# Reading a minibinder's interface with Campylobacter TrbG/VirB9

The target is a TrbG/VirB9 family P-type conjugative transfer protein from Campylobacter, or possibly one domain of it. Its site combines helices, strands and loops, and faces a 63-residue minibinder. All structures and binding effects here are computed, not measured.

Target sequence: MPSIVTAPLRLTDIALEPGEVIKDVQIGDSIRWAVSLSISGEEPYLISHIIVKPTDKNLQTTMNIMTNKRVYRLNLISEAKKFMPAVSFNYPNSIIKTLEDYKNQMKAKSEAKNFYKTKDDEIPSNIEKFRLWL

Starting binder: GSWEVRVGNNIISIYKLGKDRVFVQIWLRKSEDPDDYDVPQFSQKKDPEALEKLIKKIIKILS

Backbone model:
């Protein structure tokens, strides 16, 4: 079950697919977690948002989102500082560009400051384990 | 559960979402602070061949 990381005094915005309509939202702890719904964009590609905020760090609950397309079963956790400002379930057309931009940014930092040292930890057998797990 | 792989300082985590989708998280380390990540994430159809191709491409970019 995927974990969505939140923090006090911060918003985590869970955005659904364009055209996906929320039918119901259920949360296990409705007292220490604030949930609000919002809509952005334009017809026919309106985007539904579920916005969550915890009252404190070190909380955990579950949330179900029923839509016209599927059911999401999510684990919500709260931490002191680390949080996810935006969560999307869409396949982002630009994910490859986002990763390439990140790599270029980190390469520039490494060349300027030798900021990170990493070891090669990928082997082909991890992909075979993925297919079996799936 | 989940499937994870570490690529240097970065982590790819994949979760099953029901019977026909997966949820993909890519934890991108931004600084020396071990808690400083950007986490692009998305869901897509559970297609083993397409997912394997996508994962290999992500690993190559992050390597």
């Amino acid at each position: 079950m995927p974990s969505i990381v939140t923090a006090p005094l911060r918003l985590t915005d869970i955005a659904l697919e364009p055209g996906e309509v929320i039918k119901d939202v259920q949360i296990g702890d409705s007292i220490r977690w604030a949930v609000s719904l919002s809509i952005s964009g334009e017809e026919p590609y309106l985007i539904s948002h579920i916005i969550v905020k915890p009252t404190d760090k070190n909380l955990q609950t579950t949330m179900n989102i029923m839509t016209n397309k599927r059911v999401y079963r999510l684990n919500l956790i709260s931490e002191a500082k680390k949080f996810m400002p935006a969560v999307s379930f869409n396949y982002p057309n630009s994910i490859i560009k986002t990763l390439e931009d990140y790599k270029n940014q980190m390469k520039a930092k490494s060349e300027a400051k030798n900021f990170y040292k990493t070891k090669d930890d990928e082997i082909p057998s991890n992909i075979e384990k993925f297919r079996l797990w799936l | 559960g989940s499937w994870e792989v570490r690529v240097g300082n970065n982590i790819i985590s994949i979760y099953k979402l029901g019977k026909d989708r997966v949820f993909v998280q890519i934890w991108l380390r931004k600084s020396e602070d071990p808690d400083d990540y950007d986490v692009p994430q998305f869901s897509q159809k559970k297609d083993p061949e397409a997912l394997e191709k996508l994962i290999k491409k992500i690993i190559k970019i992050l390597s």

Replacements are always in the binder. Each variant is built on, and compared with, the best design so far.

## L17E and L62Y

Q: Binder Leu17 has no steady target contact, while Leu62 rests against target Tyr102 and hydrogen-bonds through its backbone to Lys103. How do L17E and L62Y affect recognition?

A: Predicted recognition suffers, and the starting design stays. The variant has no reliable pose. Tyrosine may crowd the helix contact, or glutamate may unsettle the binder's own strand.

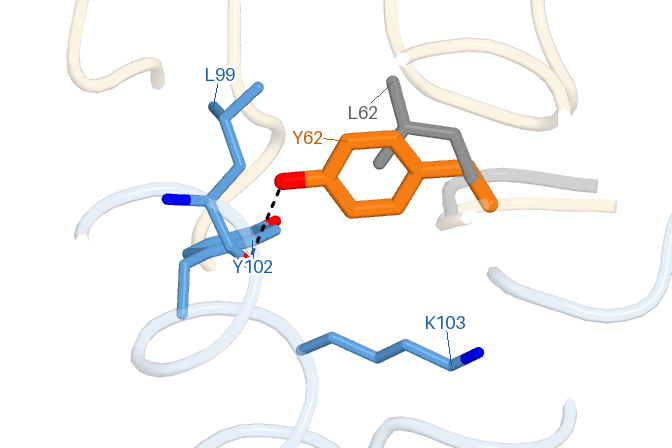
L62Y near target Leu99, Tyr102 and Lys103, with the old side chain gray, the new one orange and target residues blue. Only one of the repeated predictions is pictured each time, with dashes for its possible hydrogen bonds; only those that persist from model to model count as bonds in the text.

## I26T and I58L

Q: Binder Ile26 touches target Ile95 and Leu99, and binder Ile58 also meets Leu99. With I26T and I58L, does binding go up, down or stay flat?

A: Roughly flat, by prediction, and neither is kept. The pose is uncertain, so this is weak evidence that the hydrophobic patch accepts polar threonine.

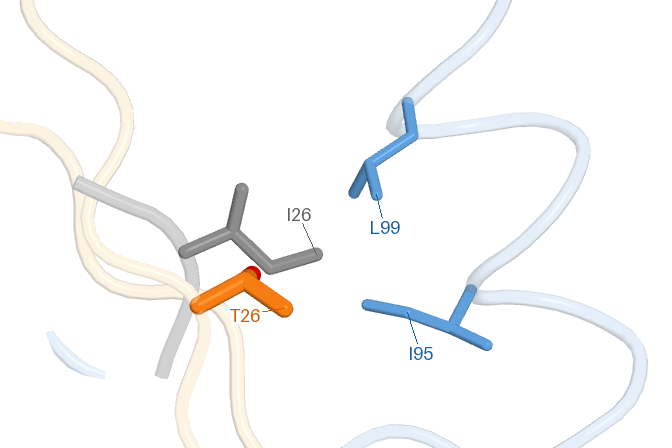
I26T beside target Ile95 and Leu99.

## G1A and S31F

Q: Binder Gly1 grazes target Trp133, and Ser31 grazes target Tyr116. Are G1A and S31F harmful or helpful?

A: Neither; the computed effect is about neutral, and both are dropped. Ala1 still only skims Trp133. Phe31 reaches target Met106, Lys109, Ser110, Lys113 and Phe115, while binder Asn9 loses its packing on Tyr116. Extra contacts need not improve a design.

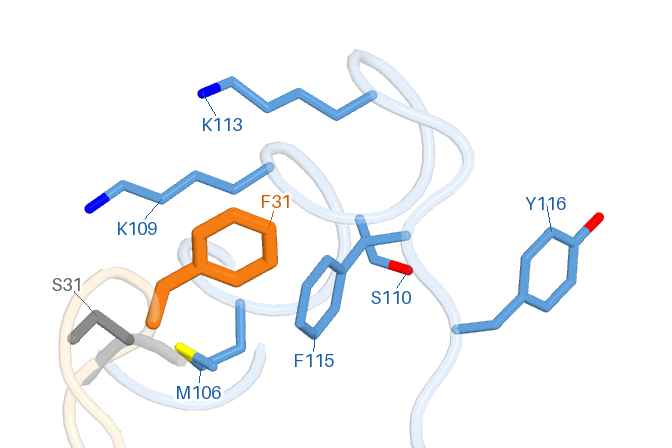
S31F among target Met106, Lys109, Ser110, Lys113, Phe115 and Tyr116.

## V5L and D38V

Q: Binder Val5 lies against target Asn126, and Asp38 has no steady partner. True or false: the V5L, D38V variant binds less tightly.

A: False; it is predicted to bind more tightly and becomes the best design so far. Leu5 keeps the Asn126 contact, Val38 brushes target Ser88 and Asn90, and binder Gln41 gains target Phe89. Valine favors strands and may steady this one, though either replacement could be responsible.

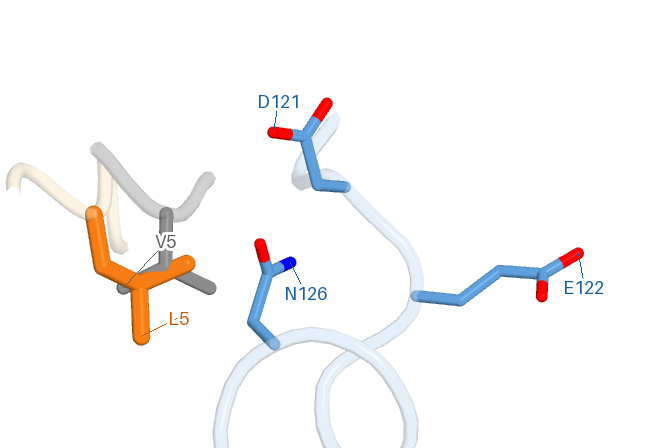
V5L near target Asp121, Glu122 and Asn126.

## N9Q and L28N

Q: Binder Asn9 skims target Tyr116, Lys117 and Thr118, while Leu28 nestles against target Leu99 and Tyr102. Is binding better after N9Q and L28N, or not?

A: Not. It is predicted to be far worse, with no dependable pose, and both are discarded. A polar amide at 28 probably suits the hydrophobic helix face poorly, although N9Q may contribute.

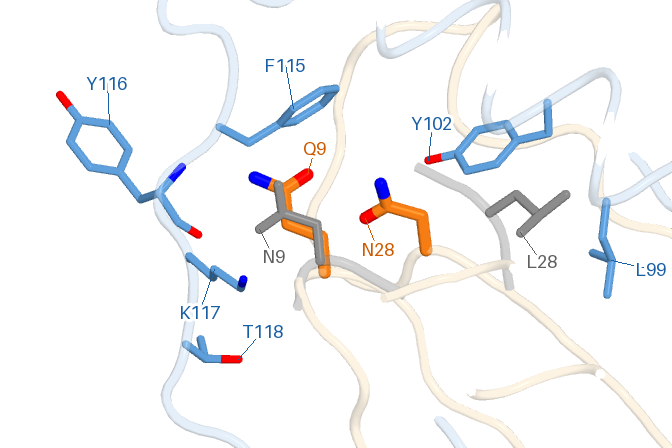
L28N and N9Q, overlaid on the earlier pose, with target Leu99, Tyr102 and Phe115 to Thr118.

## Y15M and I58L

Q: Binder Tyr15 lightly touches target Met1 and Trp133, and Ile58 meets target Leu99. What do Y15M and I58L do to recognition?

A: Modelled recognition suffers badly, the pose is unresolved, and neither is kept. I58L appeared earlier in a neutral pair, so suspicion falls on losing the ring at 15, without proof.

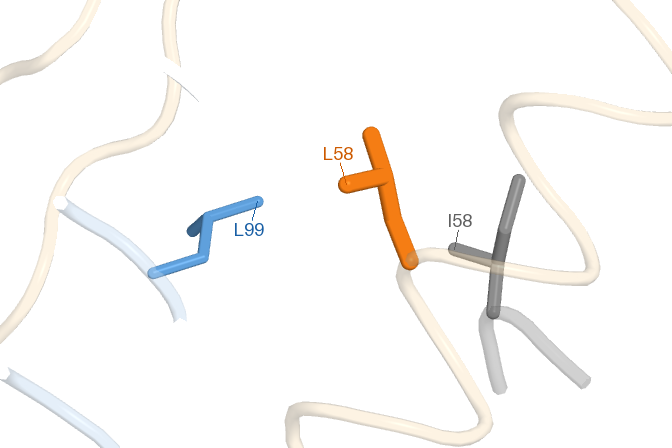
I58L beside target Leu99.

## Y15F and D33E

Q: Binder Tyr15 sits at the fringe of target Met1 and Trp133, and Asp33 has no steady contact. Up, down or flat for Y15F with D33E?

A: Sharply up, by prediction, giving a new best design so far. Phe15 settles against Met1, while Glu33 still has no steady partner. Binder Glu32 gains a hydrogen bond to target Tyr116, and binder Asp36 one to the backbone of target Ala86; binder Leu62 loses its bond to Lys103. A ring without the hydroxyl may suit nonpolar methionine, but the pair shares the credit.

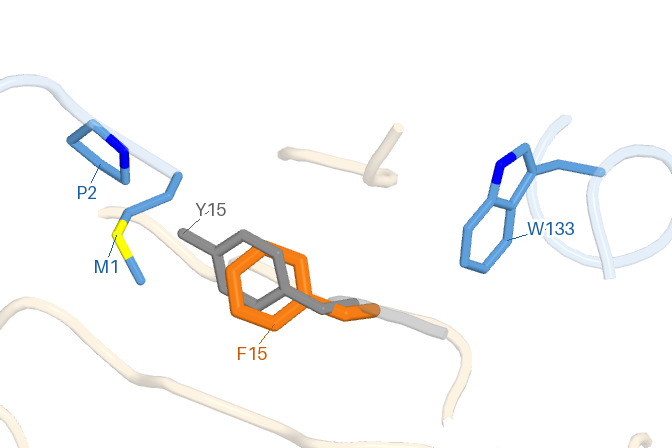
Y15F near target Met1, Pro2 and Trp133.

## V38I

Q: Binder Val38 just reaches target Ser88 and Asn90. Is V38I harmful or helpful?

A: Very harmful in the prediction, so valine stays. No trustworthy pose emerges. Room may be limited here, but such light contacts do not explain so large an effect from one added carbon.

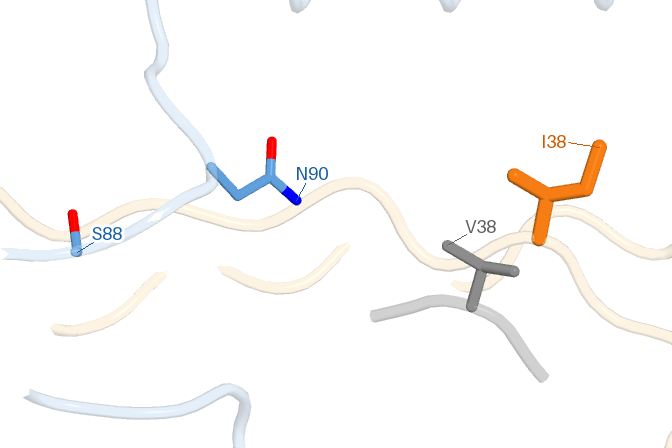
V38I beside target Ser88 and Asn90.

## I14A and V38R

Q: Binder Ile14 presses on target Phe130 and Trp133, and Val38 skims target Ser88 and Asn90. True or false: I14A with V38R binds less tightly.

A: True; predicted binding is far weaker, the pose is uncertain, and both are dropped. Alanine probably leaves a gap beside the aromatic rings, and arginine puts bulk and charge where even isoleucine fared poorly.

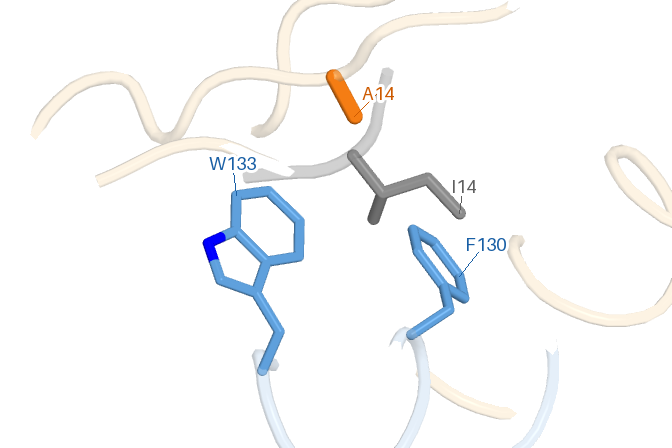
I14A beside target Phe130 and Trp133.

## W27Y and Q41S

Q: Binder Trp27 contacts target Pro2, Ile4, Val87 and Phe89. Binder Gln41 touches target Phe89, hydrogen-bonds to Tyr91 and pairs backbones with Asn90. Do W27Y and Q41S make binding better?

A: No, it is computed to be far worse, and neither is kept. Tyr27 holds no steady contact, and Ser41 pairs with target Ser88 instead, suggesting that the strand has slipped. The smaller side chains may be unable to hold it in place.

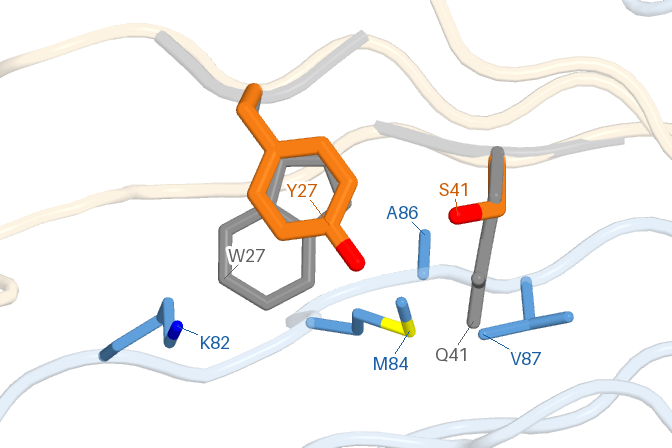
Q41S and W27Y, with the old binder overlaid on the new pose, near target Lys82, Met84, Ala86 and Val87.

## D35Y

Q: Binder Asp35, in a loop, lightly touches the target from Lys82 to Ala86. How does D35Y affect recognition?

A: Predicted recognition falls steeply, with no reliable pose, so aspartate stays. It may support the loop's shape or complement Lys82, though its faint contacts leave the cause open.

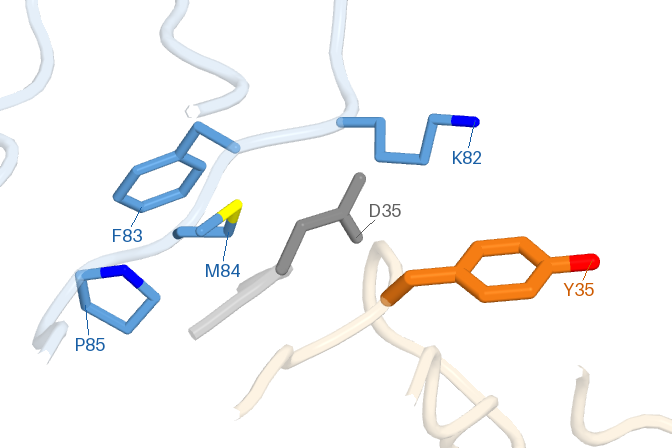
D35Y near target Lys82, Phe83, Met84 and Pro85.

## I14L and I58A

Q: Binder Ile14 lies against target Phe130 and Trp133, and Ile58 against target Leu99. Up, down or flat for I14L with I58A?

A: Far down, by prediction, and both are discarded. The pose is unresolved. One replacement reshapes a hydrophobic contact and the other shrinks one, so either might loosen the fit.

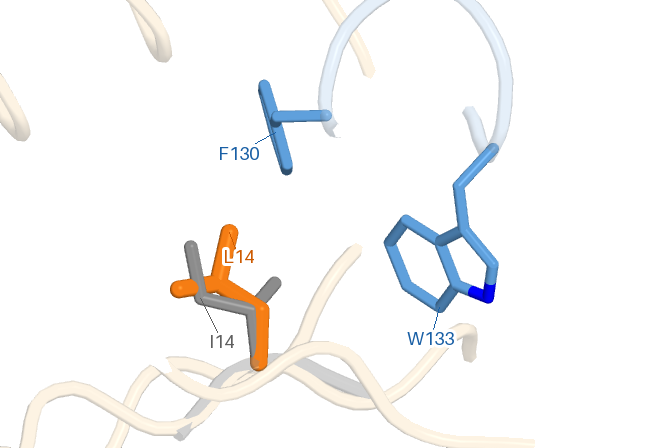
I14L, overlaid on the earlier pose, with target Phe130 and Trp133.

## I14L

Q: Is I14L alone, at that same contact with target Phe130 and Trp133, harmful or helpful?

A: Strongly harmful in the model, again without a dependable pose, so isoleucine stays. This replacement could account for the previous loss by itself. Leucine is the same size, which suggests that isoleucine's branching matters for the strand or its fit against the rings.

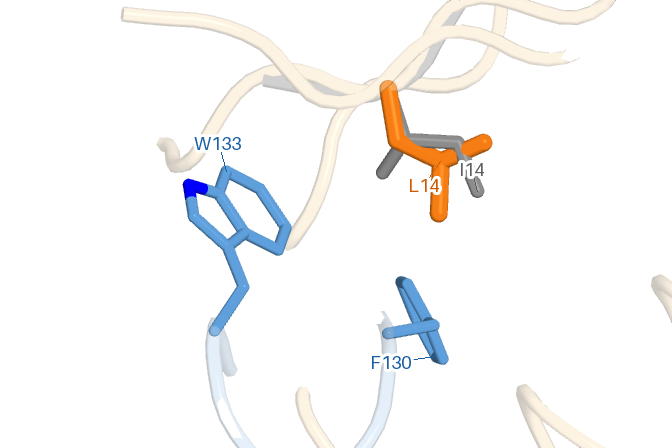
I14L alone, overlaid on the earlier pose, beside target Phe130 and Trp133.

## Y37V

Q: Binder Tyr37 touches target Met84 and pairs backbones with Ala86 and Ser88. True or false: Y37V binds less tightly.

A: False; predicted binding tightens, and this becomes the best design so far. Val37 keeps those contacts and adds target Val87. Elsewhere, binder Glu4 and Ser13 gain target Pro2, while binder Phe15 loses Met1 and Trp27 loses Val87. A compact, strand-favoring side chain plausibly fits the paired strands better.

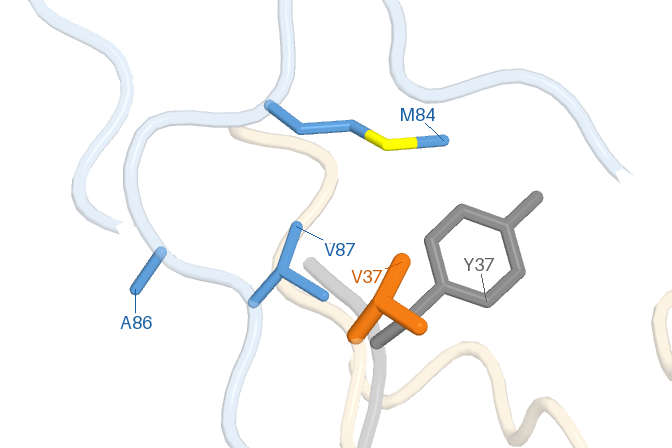
Y37V beside target Met84, Ala86 and Val87.

## L5R and V39E

Q: Binder Leu5 touches target Asn126. Binder Val39 rests on target Phe89 and pairs backbones with Ser88 and Asn90. Is binding better after L5R and V39E?

A: No, it is predicted to be much worse, with an uncertain pose, and neither is kept. Both put charge where nonpolar side chains packed, and glutamate against Phe89 seems especially costly.

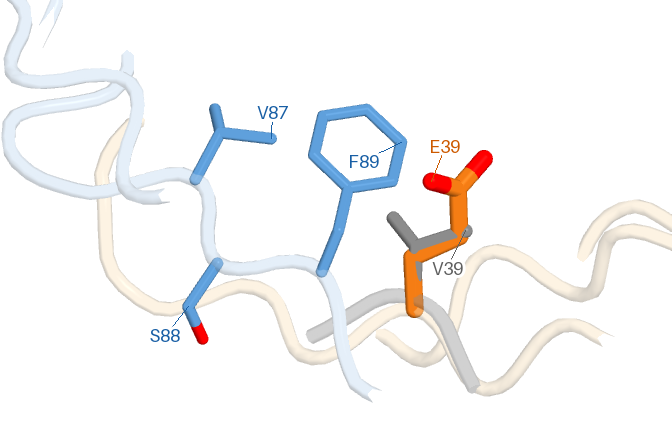
V39E, overlaid on the earlier pose, with target Val87, Ser88 and Phe89.

## Q41R and L54V

Q: Binder Gln41 now hydrogen-bonds to target Tyr72, touches Phe89 and pairs backbones with Asn90. Binder Leu54 grazes target Ile95 and Ile96. What happens to recognition with Q41R and L54V?

A: Computed recognition suffers greatly, no reliable pose emerges, and both are dropped. Arginine may disrupt glutamine's bonding near positively charged target Arg70, while valine may weaken the binder's helix.

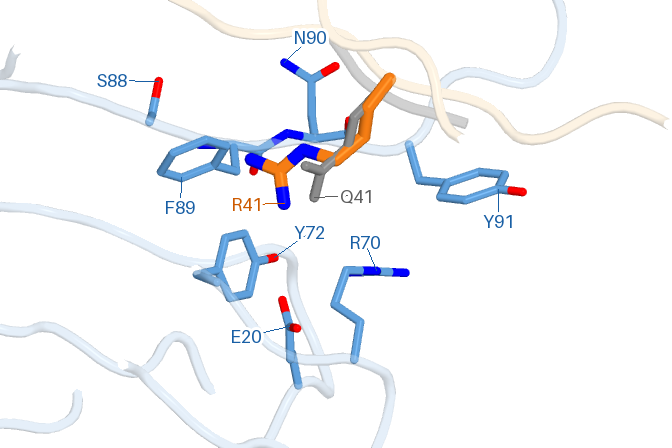
Q41R, overlaid on the earlier pose, with target Glu20, Arg70, Tyr72 and Ser88 to Tyr91.

## What this target wants

The overall best design carries V5L, Y15F, D33E, Y37V and D38V. It is predicted to bind far better than the start, with a confidently modelled interface.

Final binder: GSWELRVGNNIISIFKLGKDRVFVQIWLRKSEEPDDVVVPQFSQKKDPEALEKLIKKIIKILS

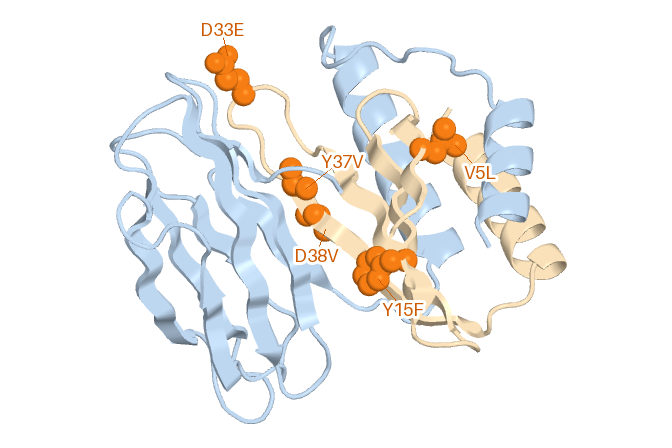
The final complex, target pale blue and binder pale orange, with side chains that differ from the start as orange spheres.

The predictions favor a binder strand paired with target Ala86 to Asn90, with valines at binder positions 37 to 39. Binder Trp27 and Gln41 flank target Phe89, and the glutamine also hydrogen-bonds to target Tyr72.

They also favor hydrophobic cover for the target's helices. Binder Ile26, Leu28, Ile58, Ile61 and Leu62 cover the face bearing target Ile95, Leu99 and Tyr102. Binder Trp3, Ile14, Leu51 and Ile55 gather around target Phe130, and binder Glu52 forms a salt bridge with target Arg131. Phenylalanine at binder position 15 is favored too, though tested only alongside D33E.

The clearest changes to avoid, each predicted to be costly alone, are leucine at binder position 14, tyrosine at 35 and isoleucine at 38. Paired replacements also caution against charged or polar side chains at 5, 28 and 39, and against replacing Trp27 or Gln41.